The target was a DUF3757 domain-containing protein from Pseudomonas.

Target sequence: MKLKQLVLGVAVMLSGQAWANVTEYCPSPSDIKEAAPGVYKAPTASGDGEWYGVSQTGQGPVGEFELAIFAPHKDVEGETAIGEVLRCGYKLQKGGAVDMHFKREGVVASIETNGPWEEWNSRYYCDNKKVRGCAFKEVVRASKR

Starting minibinder: QSLEEMVVLLFDFNKIDGMSKNDFIDEILSLLKRNGISLDEAKSFINSLSDEELKEIRKKIYERKLAQ

All structures and binding changes below came from computer predictions, and none was measured.

The first variant was p.Asp40Ser + p.Ile46Tyr + p.Asn47His, all on binder helix 3. Asp40 had sat near the like-charged target Glu118, while Ile46 and Asn47 rested against target Trp120, with Asn47 also hydrogen bonding to it. The calculation strongly disfavored this set. No reliable binding pose emerged, perhaps because the larger rings crowded the tryptophan, and the starting design remained the baseline.

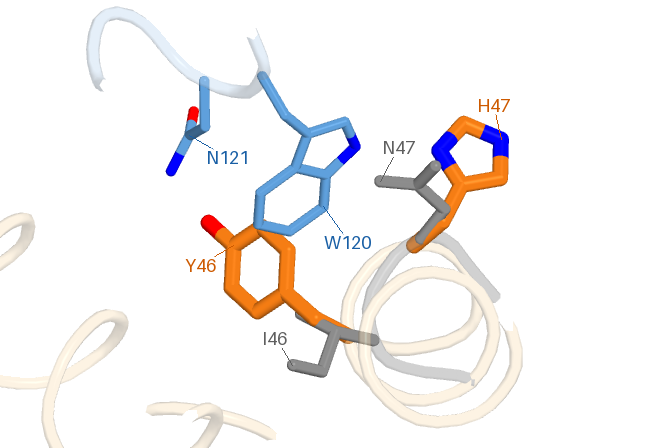
The p.Ile46Tyr + p.Asn47His swaps are shown beside target Trp120 and Asn121, with old side chains gray, new ones orange and target residues blue. The close-ups each come from a single predicted structure, whose polar contacts are dashed; the text counts only contacts that most of the models share.

Next came p.Met6Ile + p.Ile46Val. Met6, on binder helix 1, had no consistent target partner, whereas Ile46 touched target Trp120. The pair was predicted to be beneficial and became the baseline. Val46 kept the tryptophan contact and Ile6 stayed off the interface, so the contacts did not explain the gain or single out either swap.

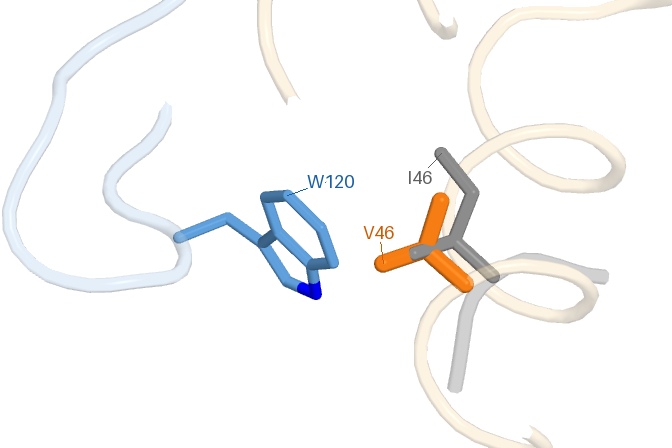
The p.Ile46Val swap is shown next to target Trp120.

The variant p.Lys33Arg + p.Lys43His + p.Asn47Ser spanned binder helices 2 and 3. Lys33 had formed a salt bridge with target Asp127 and a hydrogen bond to the target Glu66 backbone. Lys43 had paired with target Glu118 and, like Asn47, touched target Trp120. The modelled interface deteriorated sharply. The binder could not be placed with confidence, possibly because several polar contacts were disturbed together.

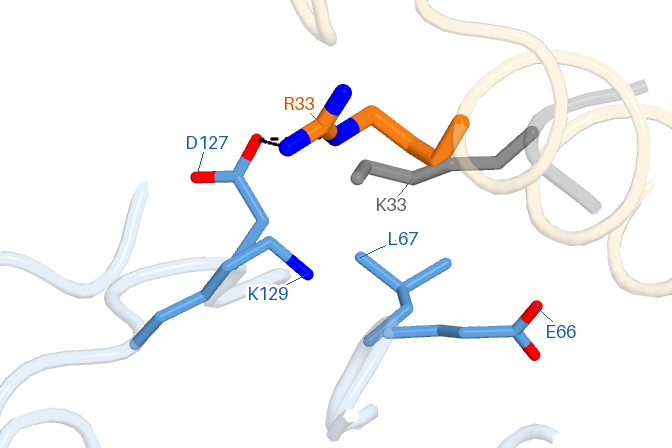
Target Glu66, Leu67, Asp127 and Lys129 are drawn around p.Lys33Arg.

In p.Asp26Phe + p.Asn47Leu, Asn47 beside target Trp120 changed again, along with Asp26 on helix 2. That aspartate had touched target Ile69, hydrogen bonded to target Arg87 and Tyr125, and paired with target Arg123. These swaps were predicted to weaken binding greatly. No dependable pose remained, plausibly because neither hydrophobic side chain could supply the lost charge or hydrogen bonds.

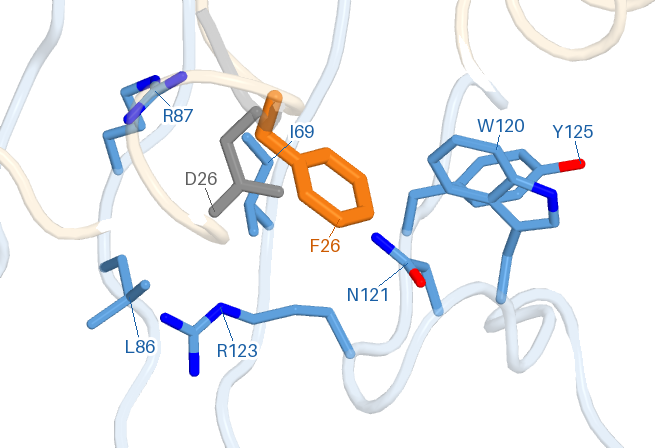
The p.Asp26Phe swap appears among target Ile69, Arg87, Arg123 and Tyr125.

Of the residues replaced in p.Leu29Tyr + p.Leu32Phe + p.Arg64Lys, only Leu29 on helix 2 had steadily touched the target, at Trp120 and Tyr125. The variant was predicted to be neutral, and the baseline stayed. Tyr29 kept both partners and reached target Leu67. Binder Asn22 gained contacts with target Asn121 while binder Asp26 lost some of its own, so the changes may have cancelled.

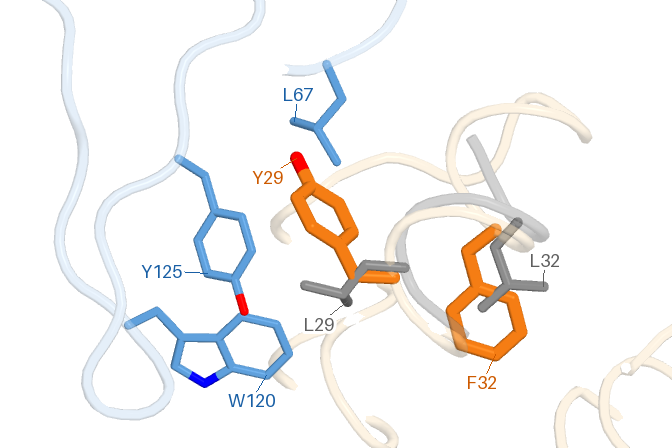
The p.Leu29Tyr + p.Leu32Phe swaps are shown with target Leu67, Trp120 and Tyr125.

Then came p.Glu27Pro + p.Leu39Ala + p.Lys43His. Glu27 had formed a salt bridge with target Arg87, Leu39 had leaned on target Leu67, and Lys43 had engaged target Glu118 and Trp120. The combination was predicted to be highly deleterious. The model found no convincing complex, and proline straining helix 2, reduced packing and lost charge pairs could each have contributed.

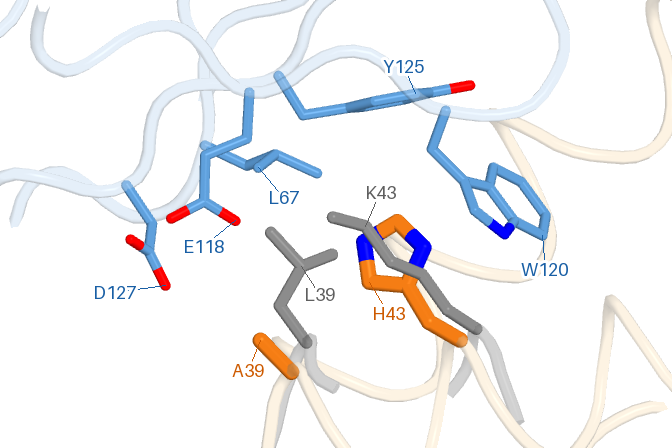
Laid onto the baseline pose, p.Leu39Ala + p.Lys43His appears with target Leu67, Glu118 and Trp120.

The swaps p.Asp26Tyr + p.Glu27Lys + p.Arg34Lys replaced helix 2 residues that had formed salt bridges with target Arg123, Arg87 and Glu66, respectively. Predicted binding weakened drastically. The pose was uncertain, but removing acids and adding a lysine opposite target arginines probably spoiled the charge match.

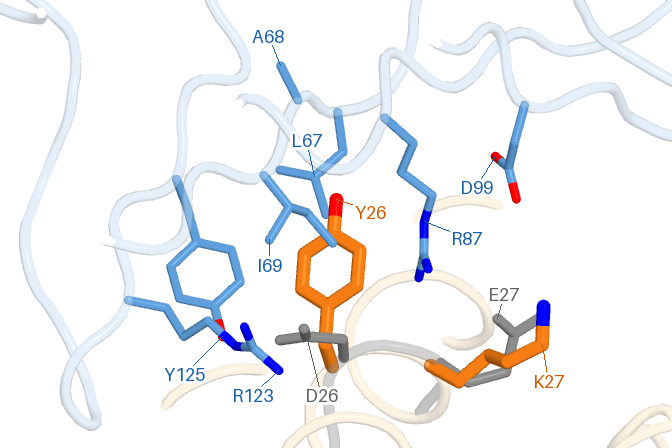
On the baseline pose, p.Asp26Tyr + p.Glu27Lys is drawn with target Arg87, Asp99, Arg123 and Tyr125.

Also on helix 2 was p.Asp23Pro + p.Ile25Ala + p.Ser30Glu. Asp23 had paired with target Arg123, Ile25 had touched target Trp120, and Ser30 had hydrogen bonded to target Arg87. This set was heavily disfavored by the calculation. No trustworthy pose resulted, perhaps reflecting the loss of both a salt bridge and hydrophobic cover for the tryptophan.

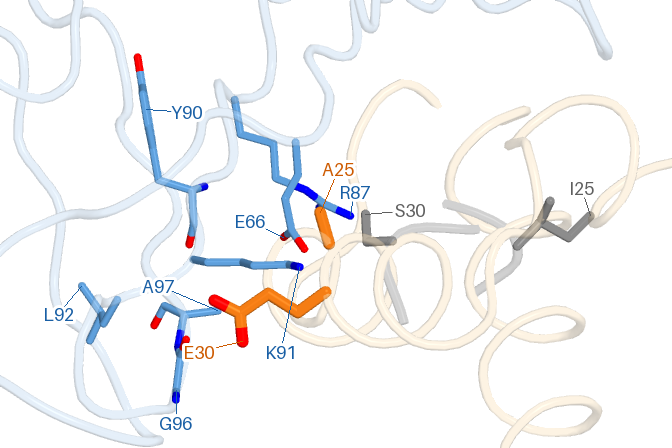
The p.Ile25Ala + p.Ser30Glu swaps are overlaid on the baseline pose with target Glu66, Arg87 and Lys91.

With p.Leu29Asp + p.Lys43Asn, two neighbors of target Trp120 changed. Leu29 had also touched target Tyr125, and Lys43 had paired with target Glu118. The modelled interface deteriorated severely, leaving no well-defined pose. Burying a carboxylate against aromatic rings is costly, which may have compounded the loss of the salt bridge.

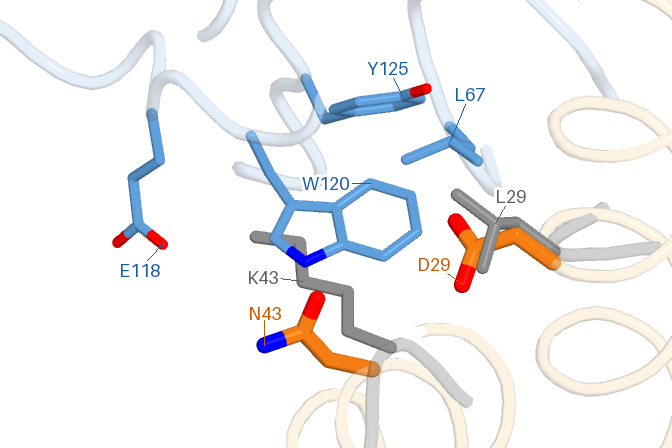
Target Glu118, Trp120 and Tyr125 accompany p.Leu29Asp + p.Lys43Asn on the baseline pose.

The next variant was p.Asn22Asp + p.Leu29Tyr + p.Val46Ile. Asn22 on helix 2 had hydrogen bonded to target Asn121, and the other two had flanked target Trp120. It was predicted to be strongly deleterious. Asp22 only grazed target Asn121 and Arg123, Tyr29 and Ile46 still met the tryptophan, and binder Asp26 and Lys33 lost some packing. These modest shifts did not account for so large a drop, especially as Tyr29 had been tolerated earlier.

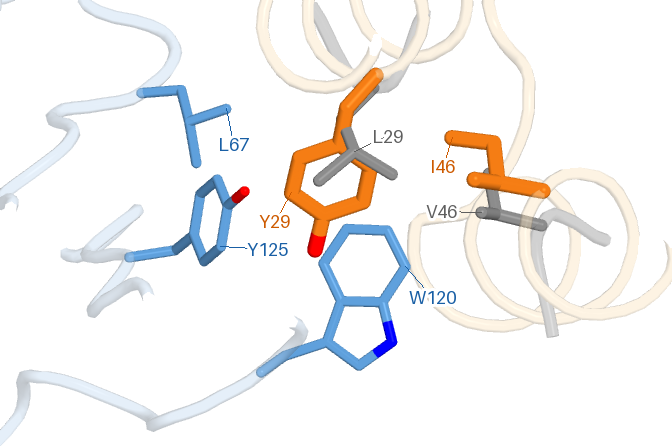
The p.Leu29Tyr + p.Val46Ile swaps appear beside target Leu67, Trp120 and Tyr125.

In p.Asp12Gly + p.Ile25Lys + p.Arg34Glu, the binder loop residue Asp12 had brushed target Gln56 and Thr57. Ile25 had touched target Trp120, and Arg34 had met target Glu66 and Ala97. The calculation disfavored the variant by a wide margin. Lys25 contacted target Asn121 instead of the tryptophan, while Glu34 lost the salt bridge and sat near target Asp99. Poorer packing and charge repulsion were both plausible causes.

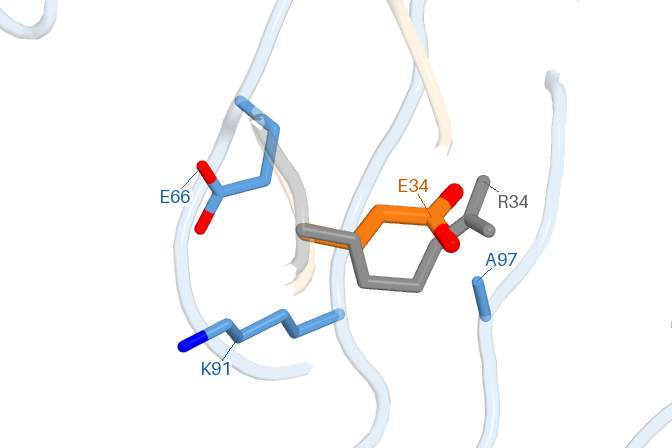
The p.Arg34Glu swap is shown with target Glu66, Lys91 and Ala97.

The pair p.Ser30Val + p.Lys33Arg replaced the serine bonded to target Arg87 and the lysine that engaged target Glu66 and Asp127. It was predicted to weaken binding. Val30, lacking a hydroxyl, made only glancing contacts. Arg33 lost both of the lysine's partners yet stayed near the like-charged target Lys129, suggesting that positive charge alone was not enough there.

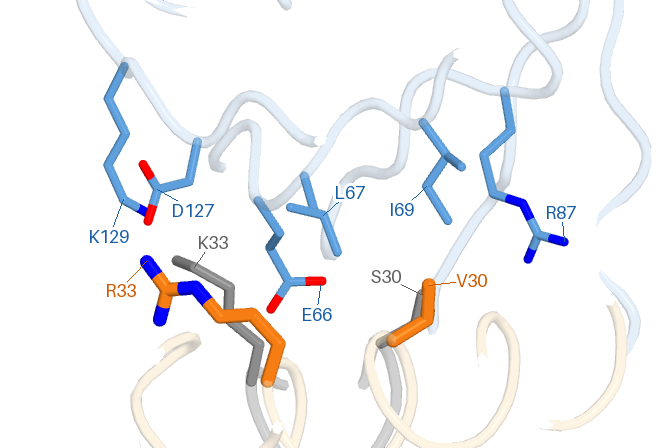
Target Glu66, Arg87, Asp127 and Lys129 are drawn with p.Ser30Val + p.Lys33Arg.

For p.Arg34Asn + p.Val46Gln + p.Asn47Phe, the old arginine had paired with target Glu66, and both helix 3 residues had touched target Trp120. The predicted effect was severely deleterious. The binder had no reliable placement, possibly because a polar glutamine and a bulky phenylalanine fitted poorly around the tryptophan while Asn34 lacked arginine's reach.

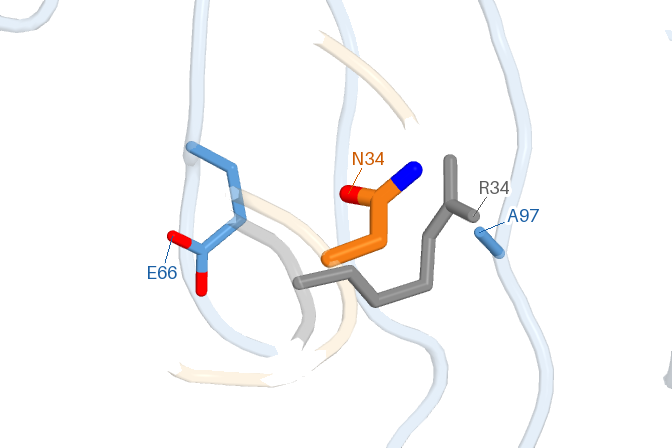
The p.Arg34Asn swap appears beside target Glu66 and Ala97.

Another variant combined p.Asp12Gln + p.Ser30Trp + p.Leu39Pro. Asp12 had skimmed target Gln56 and Thr57, Ser30 had bonded to target Arg87, and Leu39 had touched target Leu67. The modelled interface deteriorated greatly, and no credible pose was found. Crowding at binder position 30 and a proline in helix 3 were likely liabilities.

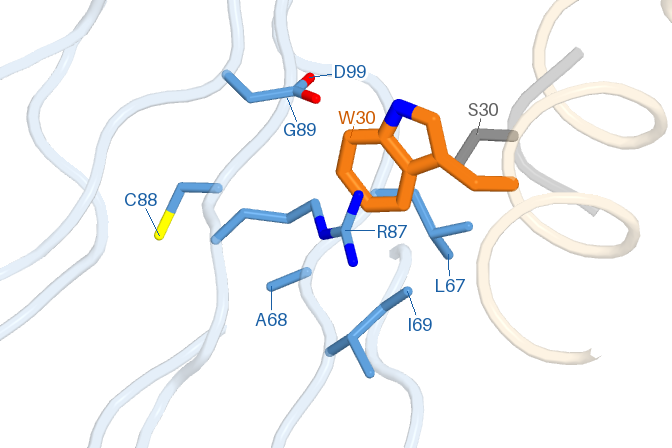
The p.Ser30Trp swap is drawn among target Leu67, Ile69, Arg87 and Asp99.

In p.Leu29Met + p.Val46Ile, both old residues had rested on target Trp120, with Leu29 also meeting target Tyr125. The prediction was neutral, so the baseline was kept. Both new side chains retained those contacts, suggesting some tolerance for similar hydrophobic residues, although binder Arg34 lost its salt bridge.

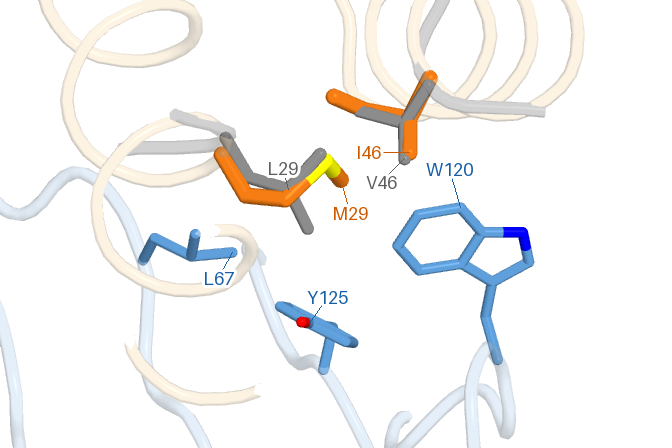
Target Leu67, Trp120 and Tyr125 are shown around p.Leu29Met + p.Val46Ile.

The swaps p.Asn22Asp + p.Leu31Thr + p.Asn35Glu all lay on helix 2. Asn22 had hydrogen bonded to target Asn121, while the others had no lasting target contact. The set was predicted to strengthen binding and became the baseline. Asp22 lightly touched target Asn121 and Arg123, and Thr31 and Glu35 stayed off the interface. Binder Asp12 and Asp26 gained packing against target Thr57 and Arg123, respectively, while binder Arg34 lost its salt bridge. Extra negative charge near target Arg123 may have helped, but Asp22 had also appeared in a strongly disfavored variant, so the cause remained unclear.

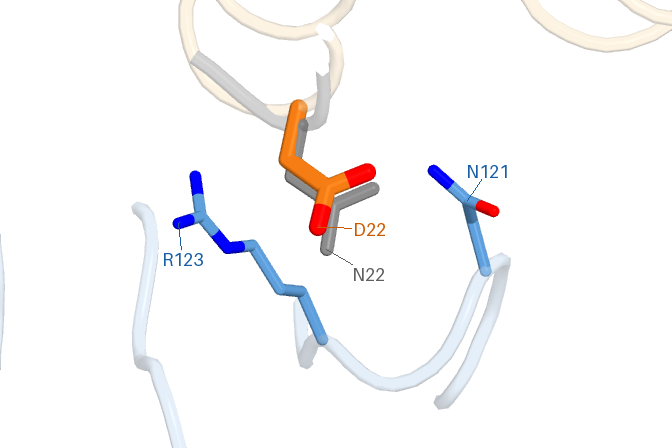
The p.Asn22Asp swap is shown with target Asn121 and Arg123.

The best design overall carried p.Met6Ile + p.Asn22Asp + p.Leu31Thr + p.Asn35Glu + p.Ile46Val. The calculation favored it far above the starting design and modelled its interface confidently.

Final minibinder: QSLEEIVVLLFDFNKIDGMSKDDFIDEILSTLKREGISLDEAKSFVNSLSDEELKEIRKKIYERKLAQ

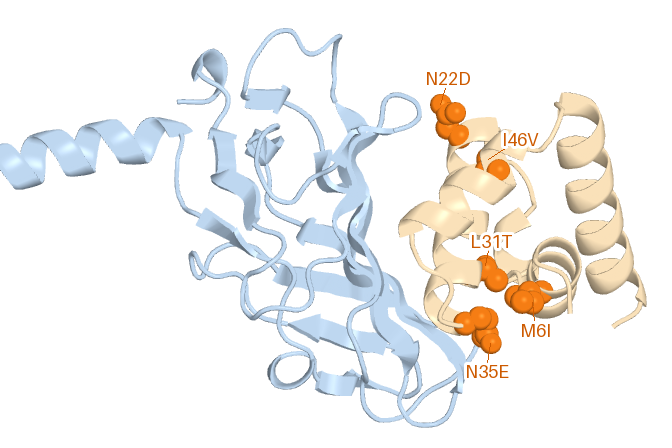
The whole final complex is shown with the target pale blue, the binder pale orange and side chains that differ from the start as orange spheres.

For this target, the predictions favored hydrophobic cover for target Trp120 from binder Ile25, Leu29 and Val46, with Asn47 alongside and Leu39 against target Leu67. Around that patch they favored matched charges: binder Asp23 and Asp26 for target Arg123, binder Glu27 for target Arg87, and binder Lys33 and Lys43 for target Asp127 and Glu118. The best design also kept a small hydrogen-bonding serine at position 30 and the long Arg34 side chain against target Glu66, Lys91 and Ala97.

The calculation disfavored variants with prolines in the interface helices, charges at binder positions 25 or 29, reversed charges at 27 or 34, or aromatic rings at 26, 30, 46 or 47. Because every variant combined swaps, these preferences were inferences about individual positions. Both predicted gains came from variants that preserved the hydrophobic patch and its central charge pairs.